Target, a nucleotidyltransferase family protein from Candidatus Saccharibacteria: MENREVLEVLKDFGRVYIVGSFAVYKALCIDSVQNNDIDIVVETNIAVSKIRKRLEDLGGTFVENNNHKGFRINYHGQLFDIWRIKDTDAIFEQGFERKYRNITDLISSFGFNLYQVCICVEDGMILATPEFHKYSRTQQLELINHNLSNPEYMIDKALKINKNVVAKK

Starting binder, a nanobody: QVQLQESGGGLVQAGGSLRLSCAASAAISDFFSVGWYRQAPGKERAAAAAAKRSGSTYAADSVKGRFTISRDNAKNTVYLQMNSLKPEDTAVYYCAADSLYRPNADYWGQGTQVTVSS

Backbone model:
């Protein structure tokens, strides 16, 4: 259970939330298709370099920096994409003046309704916006916030996830 | 290693009922979810119903109002009460436990056949 070790170590730094496609599939009870990345945000003021070092000491292998001033790391064949809530890319793009102080602000800022969900690692609670709940009921993909940091990639990814959701509901 | 043992499958007439049981070798309260997936011939496996650690439940639109999931934490067992069964409910039903550590659920039972005759 190699992923457990990473998640447990991250709890030492603050509250840990799963976001992105992994959170979407888990919240909707959908077996994910080929998706190796687990997107994790940490609510902390501790330096990213300390988080990375702790995971490297655990046996993780640094892959690259990500667009959120965080990093990608490989741990026993699983890729993790890890950053701090306050560093999220939306701060540096067209929505850059917003500061994400908590998970509720972060998930509300995601562009597509489908993504406006997270899972708290500590207690397994699912936190979601009304727009995500609407997506869950209707499978109608809607762009809520238009300031996408990488529009072509993010649209393509959202359409692929929506196709998987529709096929499995 | 966690073991999941299903029971209660079989042949039933349309309109009938079945109760599936899934006994786990570990505490079911430790999982993000424990529930039932089903796979009909020629179809992809999909979630039918699941009990979440939070206390909430999931049910697919096709089974809402007919299937009820429940759990007994003291016995480490999850139950699926299946009422008003239809031929479309014919499938292999799998118990699955999910700890959030993998893209798919971590542990799976061997499956139990449910066949609903018209």
């Amino acid at each position: 259970m190699e992923n457990r070790e990473v998640l447990e170590v991250l709890k030492d730094f603050g509250r840990v939330y799963i976001v992105g496609s992994f959170a979407v599939y888990k919240a909707l009870c959908i077996d994910s298709v080929q998706n190796n990345d687990i997107d994790i945000v940490v609510e902390t003021n501790i330096a990213v370099s300390k988080i990375r070092k702790r995971l490297e000491d655990l046996g993780g292998t640094f892959v690259e920096n990500n667009n959120h001033k965080g990093f990608r790391i490989n741990y026993h064949g699983q890729l993790f994409d890890i950053w701090r809530i306050k560093d999220t890319d939306a701060i540096f793009e067209q929505g850059f003046e917003r500061k994400y102080r908590n998970i509720t602000d972060l998930i509300s800022s995601f562009g597509f309704n489908l993504y406006q969900v997270c899972i708290c690692v500590e207690d397994g609670m699912i936190l979601a916006t009304p727009e995500f709940h609407k997506y869950s009921r209707t499978q109608q993909l809607e762009l809520i916030n238009h300031n996408l940091s990488n529009p072509e990639y993010m649209i393509d990814k959202a359409l692929k996830i929506n196709k998987n959701v529709v096929a499995k509901k | 290693q966690v073991q999941l043992q299903e029971s209660g499958g079989g042949l039933v007439q349309a309109g009938g009922s079945l109760r599936l049981s899934c006994a786990a070798s570990a505490a079911i309260s430790d999982f993000f979810s424990v529930g039932w997936y089903r796979q009909a011939p020629g179809k992809e496996r999909a979630a039918a119903a699941a009990a979440k650690r939070s206390g909430s439940t999931y049910a697919a639109d096709s089974v809402k109002g007919r299937f009820t999931i429940s759990r007994d934490n003291a016995k480490n067992t999850v139950y699926l009460q299946m009422n008003s069964l239809k031929p479309e409910d014919t499938a292999v039903y799998y118990c699955a436990a999910d700890s959030l550590y993998r893209p798919n659920a971590d542990y799976w039972g061997q499956g139990t056949q449910v066949t609903v005759s018209s």

The site combines helical residues such as Phe22 and Lys26, a loop carrying Cys29 and Asp31, and the hairpin from Ile119 to Ile126. The nanobody meets it with all three CDRs and part of its framework. Numbering is sequential along each chain.

All structures, and all verdicts on whether binding rises, falls or holds, are computed rather than measured. Each mutant is built on and compared with the best design so far, called the reference.

## Mutant 1: D98N and L100I

In CDR3, Asp98 forms a salt bridge with target Lys26, and Leu100 lies against Lys26 and Ile119. The mutant ranks far lower and has no reliable pose. Losing the charge pair is a plausible cause, though branching at position 100 may also matter.

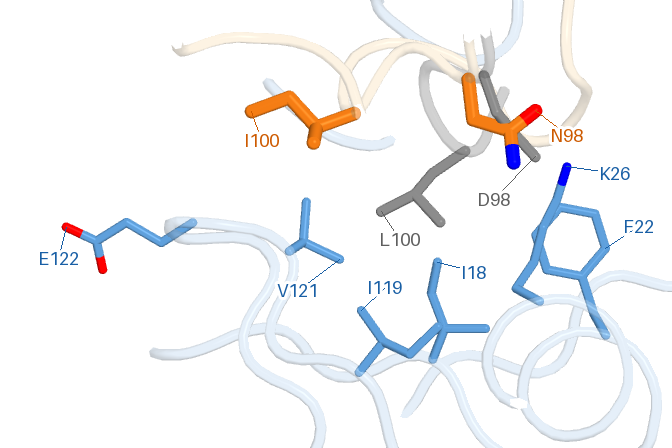
D98N and L100I laid onto the reference pose near Lys26 and Ile119, with old side chains gray, new ones orange and target residues blue. The close-ups each come from a single predicted structure, whose polar contacts are dashed; the discussion ignores those that don't recur across predictions.

## Mutant 2: D98E and A105W

Asp98, the partner of target Lys26, is lengthened, and CDR3 Ala105, which grazes Lys26 and Asp31, is enlarged. Predicted binding is much weaker, again without a dependable pose. Keeping the charge is not enough here: glutamate's reach or tryptophan's bulk may be a poor fit.

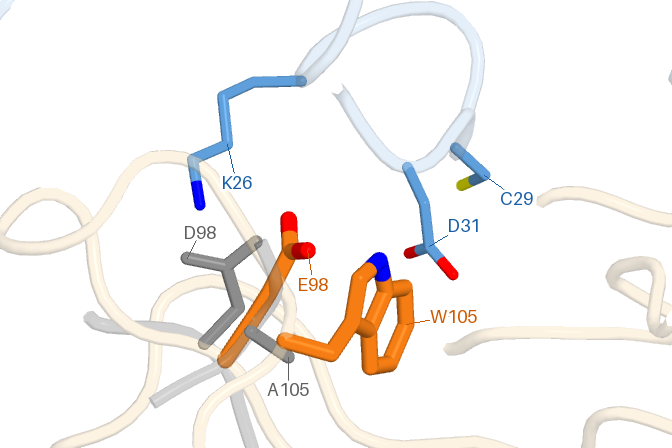
D98E and A105W with target Lys26, Cys29 and Asp31.

## Mutant 3: K52V

CDR2 Lys52 hydrogen-bonds to the backbone of target Lys26. The calculation favors valine, and this mutant becomes the reference. Val52 only brushes Gly124 and Ile126, so the gain probably comes from removing a charge, costly to strip of water, from a largely nonpolar spot.

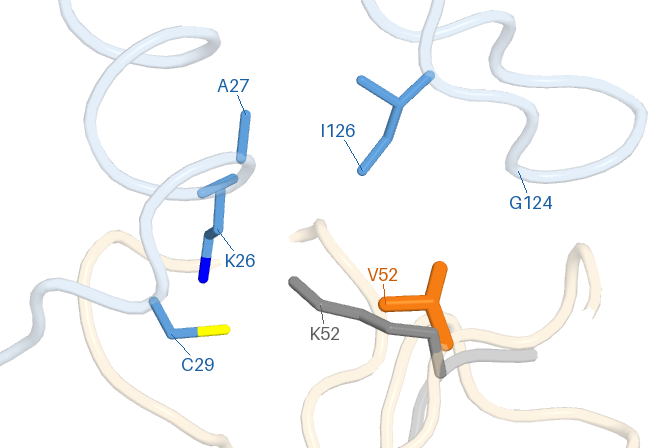
K52V with target Lys26, Gly124 and Ile126.

## Mutant 4: F32V and L100V

CDR1 Phe32 covers target Lys26, Ile119, Gly124 and Ile126, while Leu100 touches Ile18, Lys26 and Ile119. The pair is predicted to destabilize the complex severely. No trustworthy pose emerges, but shrinking both side chains likely hollows out a shared hydrophobic core.

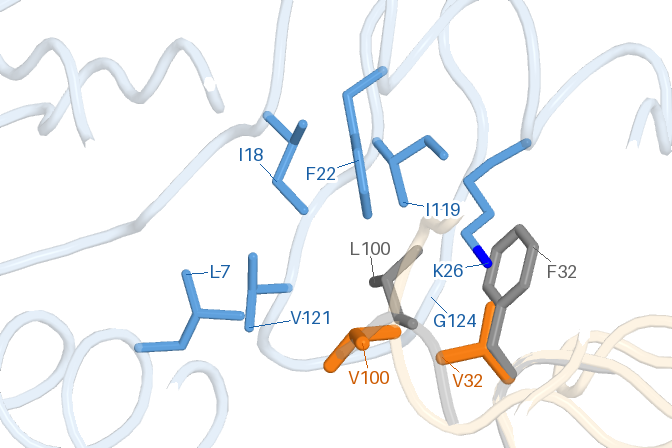
F32V and L100V laid onto the reference pose near Ile18, Lys26 and Ile119.

## Mutant 5: R102D and A105L

CDR3 Arg102 makes a backbone hydrogen bond to target Lys26, and Ala105 has no consistent partner. The mutant ranks higher, so both mutations are kept. Asp102 preserves the bond and Leu105 reaches Asp31, although binder Asn104 loses its bond to Ser32. Added packing could explain the gain, as could a negative charge near Lys26.

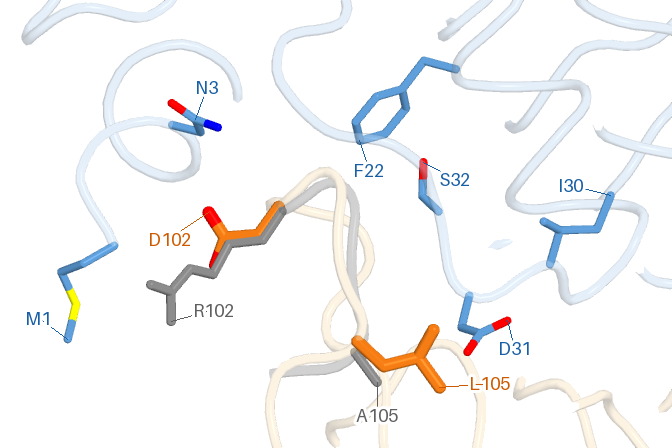
R102D and A105L with target Asn3, Phe22 and Asp31.

## Mutant 6: V52F and N104G

Val52 skims target Gly124 and Ile126, and CDR3 Asn104 now only grazes Lys26, Ser32 and Val33. This mutant is expected to be a stronger binder and takes over as the reference. Phe52 spans Cys29 and Ile126, while the Gly104 backbone bonds to Lys26. The ring may fill space that valine left open, and glycine may let the loop settle closer; their shares cannot be separated.

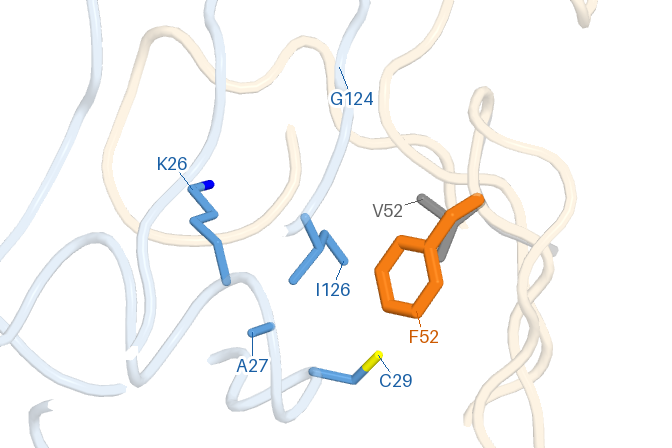
V52F with target Ala27, Cys29 and Ile126.

## Mutant 7: F52Y

A hydroxyl is added to the ring resting on target Cys29 and Ile126. Predicted binding is weaker. Tyr52 keeps both contacts and even bonds to the Ala27 backbone, which suggests that the new bond does not repay the cost of burying a polar group.

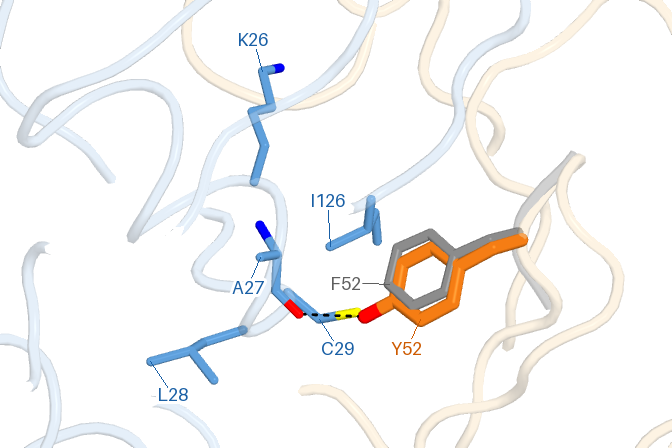
F52Y with target Ala27, Cys29 and Ile126.

## Mutant 8: F52W and D106F

Phe52 sits against target Cys29 and Ile126, and CDR3 Asp106 has only a glancing contact with Met1. The calculation strongly disfavors the pair. Trp52 retains its partners and Phe106 just reaches Ile30, but binder Arg53, Tyr58 and Leu100 lose contact with Asp123, Leu28 and Lys26, respectively. The larger rings may shift the whole fit.

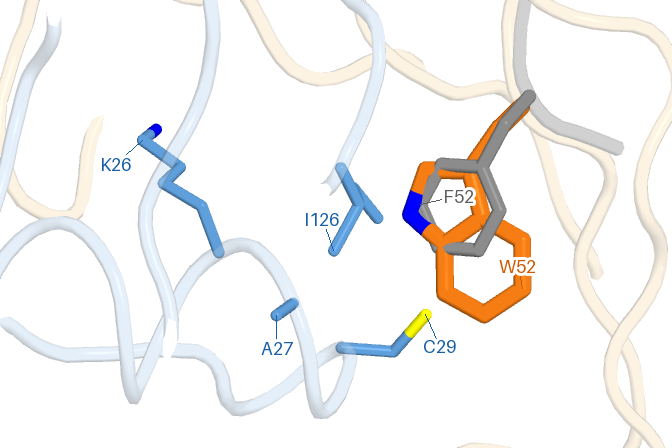
F52W with target Cys29 and Ile126.

## Mutant 9: F52M and R53Y

Next to Phe52 and its Cys29–Ile126 patch, CDR2 Arg53 lies along target Asp123 and bonds to the Glu122 backbone. The mutant ranks much lower. Met52 makes only faint contact, and Tyr53 stays on Asp123 without the bond. Looser packing and the loss of a positive charge beside acidic residues may both contribute.

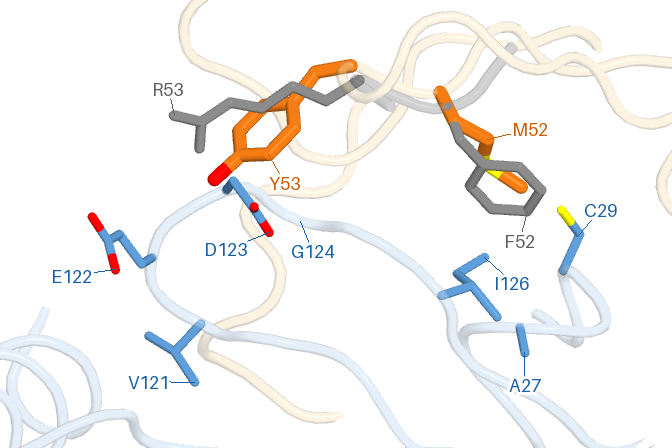
F52M and R53Y with target Cys29, Glu122, Asp123 and Ile126.

## Mutant 10: S54T

CDR2 Ser54 touches target Met125. With threonine, predicted binding is essentially unchanged, and the reference stays. Thr54 makes the same contact, so its extra methyl group seems to add little.

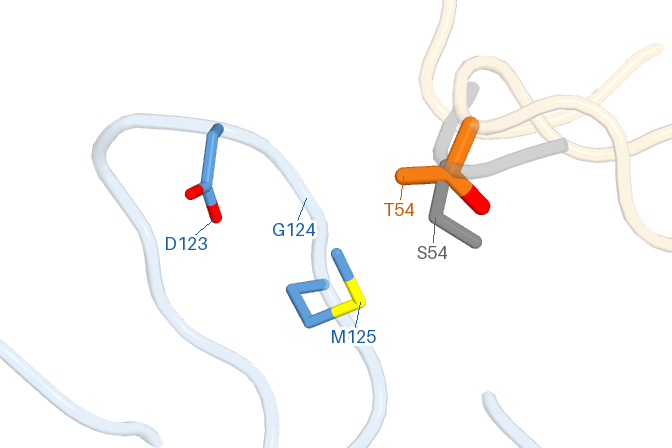
S54T beside target Met125.

## Mutant 11: F32W and Y101D

Phe32 covers the patch around target Ile119 and Ile126. CDR3 Tyr101 contacts Met1, Arg4 and Leu7, bonds to Glu8, and makes a backbone bond to Asn3. A far weaker binder is expected from these mutations. Trp32 keeps its contacts and adds a bond to the Gly124 backbone, while Asp101 loses Leu7 and Glu8. Losing the ring on this helix may be costly, though tryptophan could also crowd the core.

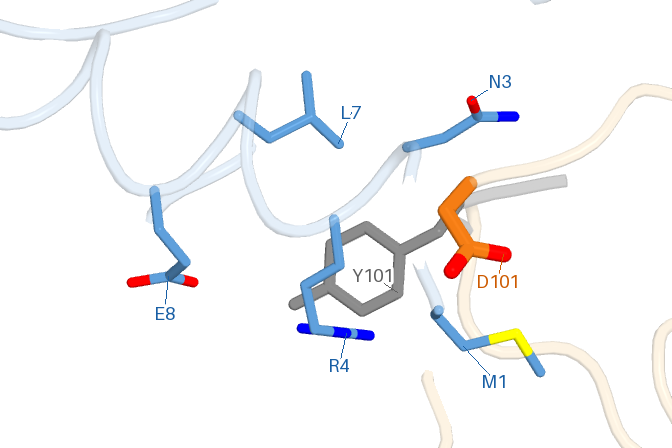
Y101D with target Asn3, Arg4, Leu7 and Glu8.

## Mutant 12: L100V and P103R

Leu100 touches target Ile18, Lys26 and Ile119, and CDR3 Pro103 rests on Phe22. The mutant is disfavored by the calculation. Arg103 gains bonds to Lys26 and the backbones of Asn36 and Asp37, but Val100 reaches only Ile119. The polar gains apparently fail to offset thinner packing or the loss of proline's rigidity.

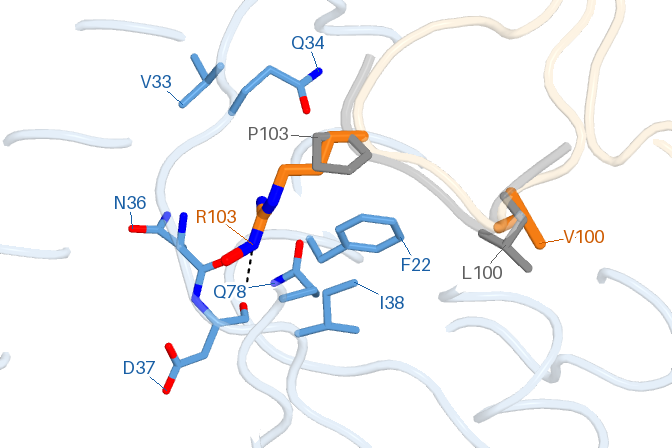
P103R and L100V with target Phe22, Asn36 and Asp37.

## Mutant 13: Y58N and Y101R

CDR2 Tyr58 lies on target Leu28 and Cys29, and Tyr101 on the helix bearing Arg4 and Leu7. Predicted binding falls sharply, and the pose is uncertain. Both flanks lose an aromatic ring, and Arg101 might also be repelled by Arg4.

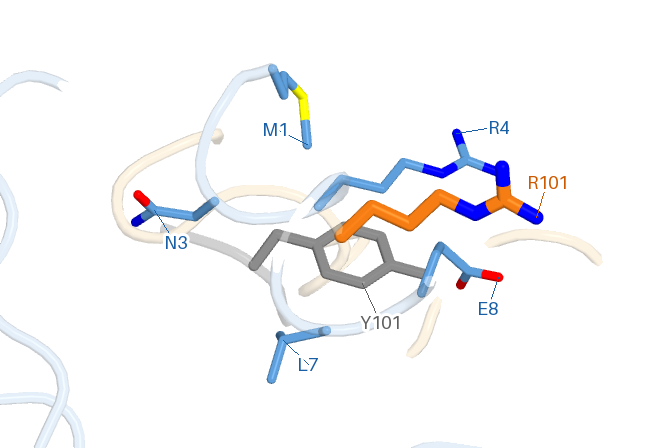
Y101R laid onto the reference pose near Arg4, Leu7 and Glu8.

## Mutant 14: Y58F and P103E

Tyr58 contacts target Leu28 and Cys29, and Pro103 contacts Phe22. These mutations are predicted to destabilize the complex. Phe58 keeps its partners, whereas Glu103 leaves Phe22 for Gln34 and Asn35. Losing proline is the likelier cause, although the missing hydroxyl cannot be ruled out.

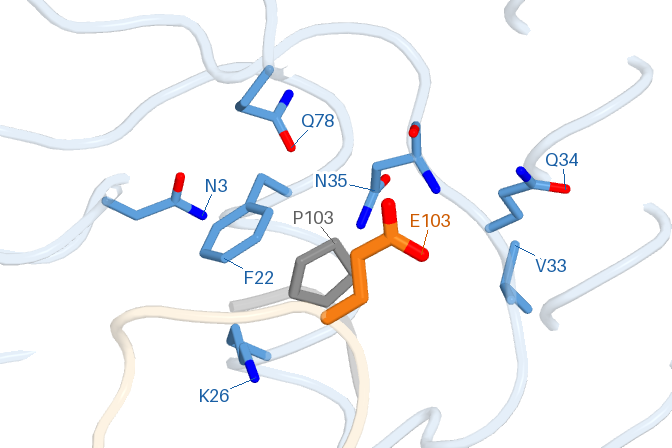
P103E with target Phe22, Gln34 and Asn35.

## Mutant 15: R53K

Arg53 runs along target Asp123 and bonds to the Glu122 backbone. The lysine mutant ranks about level with the reference and is not adopted. Lys53 gives up the bond and hardly reaches Asp123, so the retained charge may matter more than the exact contacts.

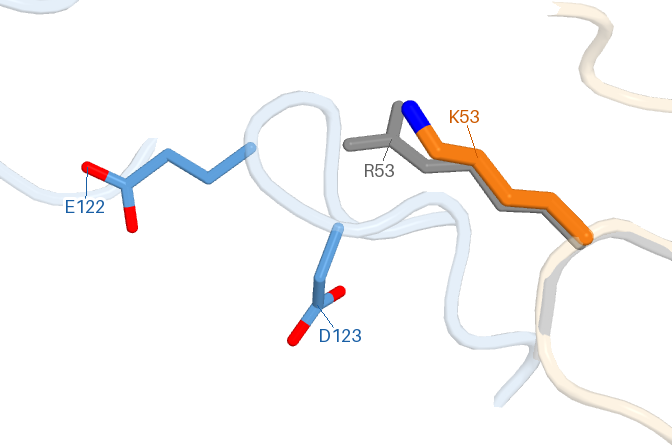
R53K with target Glu122 and Asp123.

## Mutant 16: S54D and S99T

Ser54 touches target Met125, and CDR3 Ser99 grazes Met1. The pair is predicted to stabilize the complex and is kept. Asp54 stays on Met125 and bonds to the Ile126 backbone, binder Tyr58 regains a bond to Lys169, and Thr99 has no lasting partner. Anchoring the strand edge is a likely reason, though an effect of Thr99 on loop shape is possible.

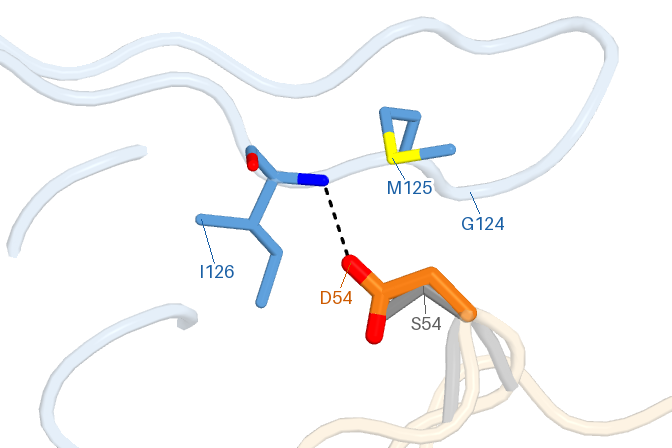
S54D with target Met125 and Ile126.

## The final design

Mutant 16 is the best overall. It carries K52F, S54D, S99T, R102D, N104G and A105L, ranks far higher than the starting nanobody, and has a confidently predicted interface.

Final binder: QVQLQESGGGLVQAGGSLRLSCAASAAISDFFSVGWYRQAPGKERAAAAAAFRDGSTYAADSVKGRFTISRDNAKNTVYLQMNSLKPEDTAVYYCAADTLYDPGLDYWGQGTQVTVSS

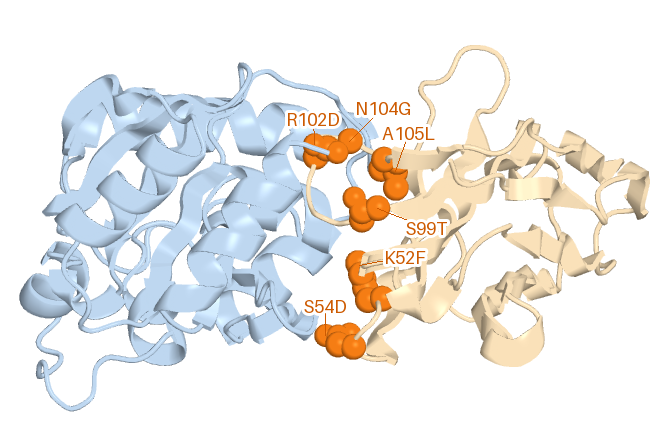
The final complex, with the target pale blue, the binder pale orange and side chains that differ from the start as orange spheres.

## What this target wants

The predictions favor a binder that surrounds target Lys26. Asp98 supplies the opposite charge, the backbones of Asp102 and Gly104 supply hydrogen bonds, and Phe32 and Leu100 cover both the lysine and Ile119. Around this center, they favor nonpolar Phe52 on Cys29 and Ile126, Tyr101 on the N-terminal helix, Pro103 on Phe22, Leu105 on Asp31 and an aromatic ring at position 58.

At the rim, the calculation favors a positive residue at position 53 and an aspartate at 54 that can bond to the target backbone. Framework Glu44 and Arg45 pair with target Lys168 and Asp31, but are never varied.

The predictions argue against a charge or hydroxyl at position 52. On the less certain evidence of double mutants, they also disfavor tryptophan or methionine there, replacing Asp98, resizing Phe32, putting valine or isoleucine at 100, and placing charges at 101 or 103. Extra hydrogen bonds do not guarantee stronger predicted binding, and seem to help most when the nonpolar packing stays intact.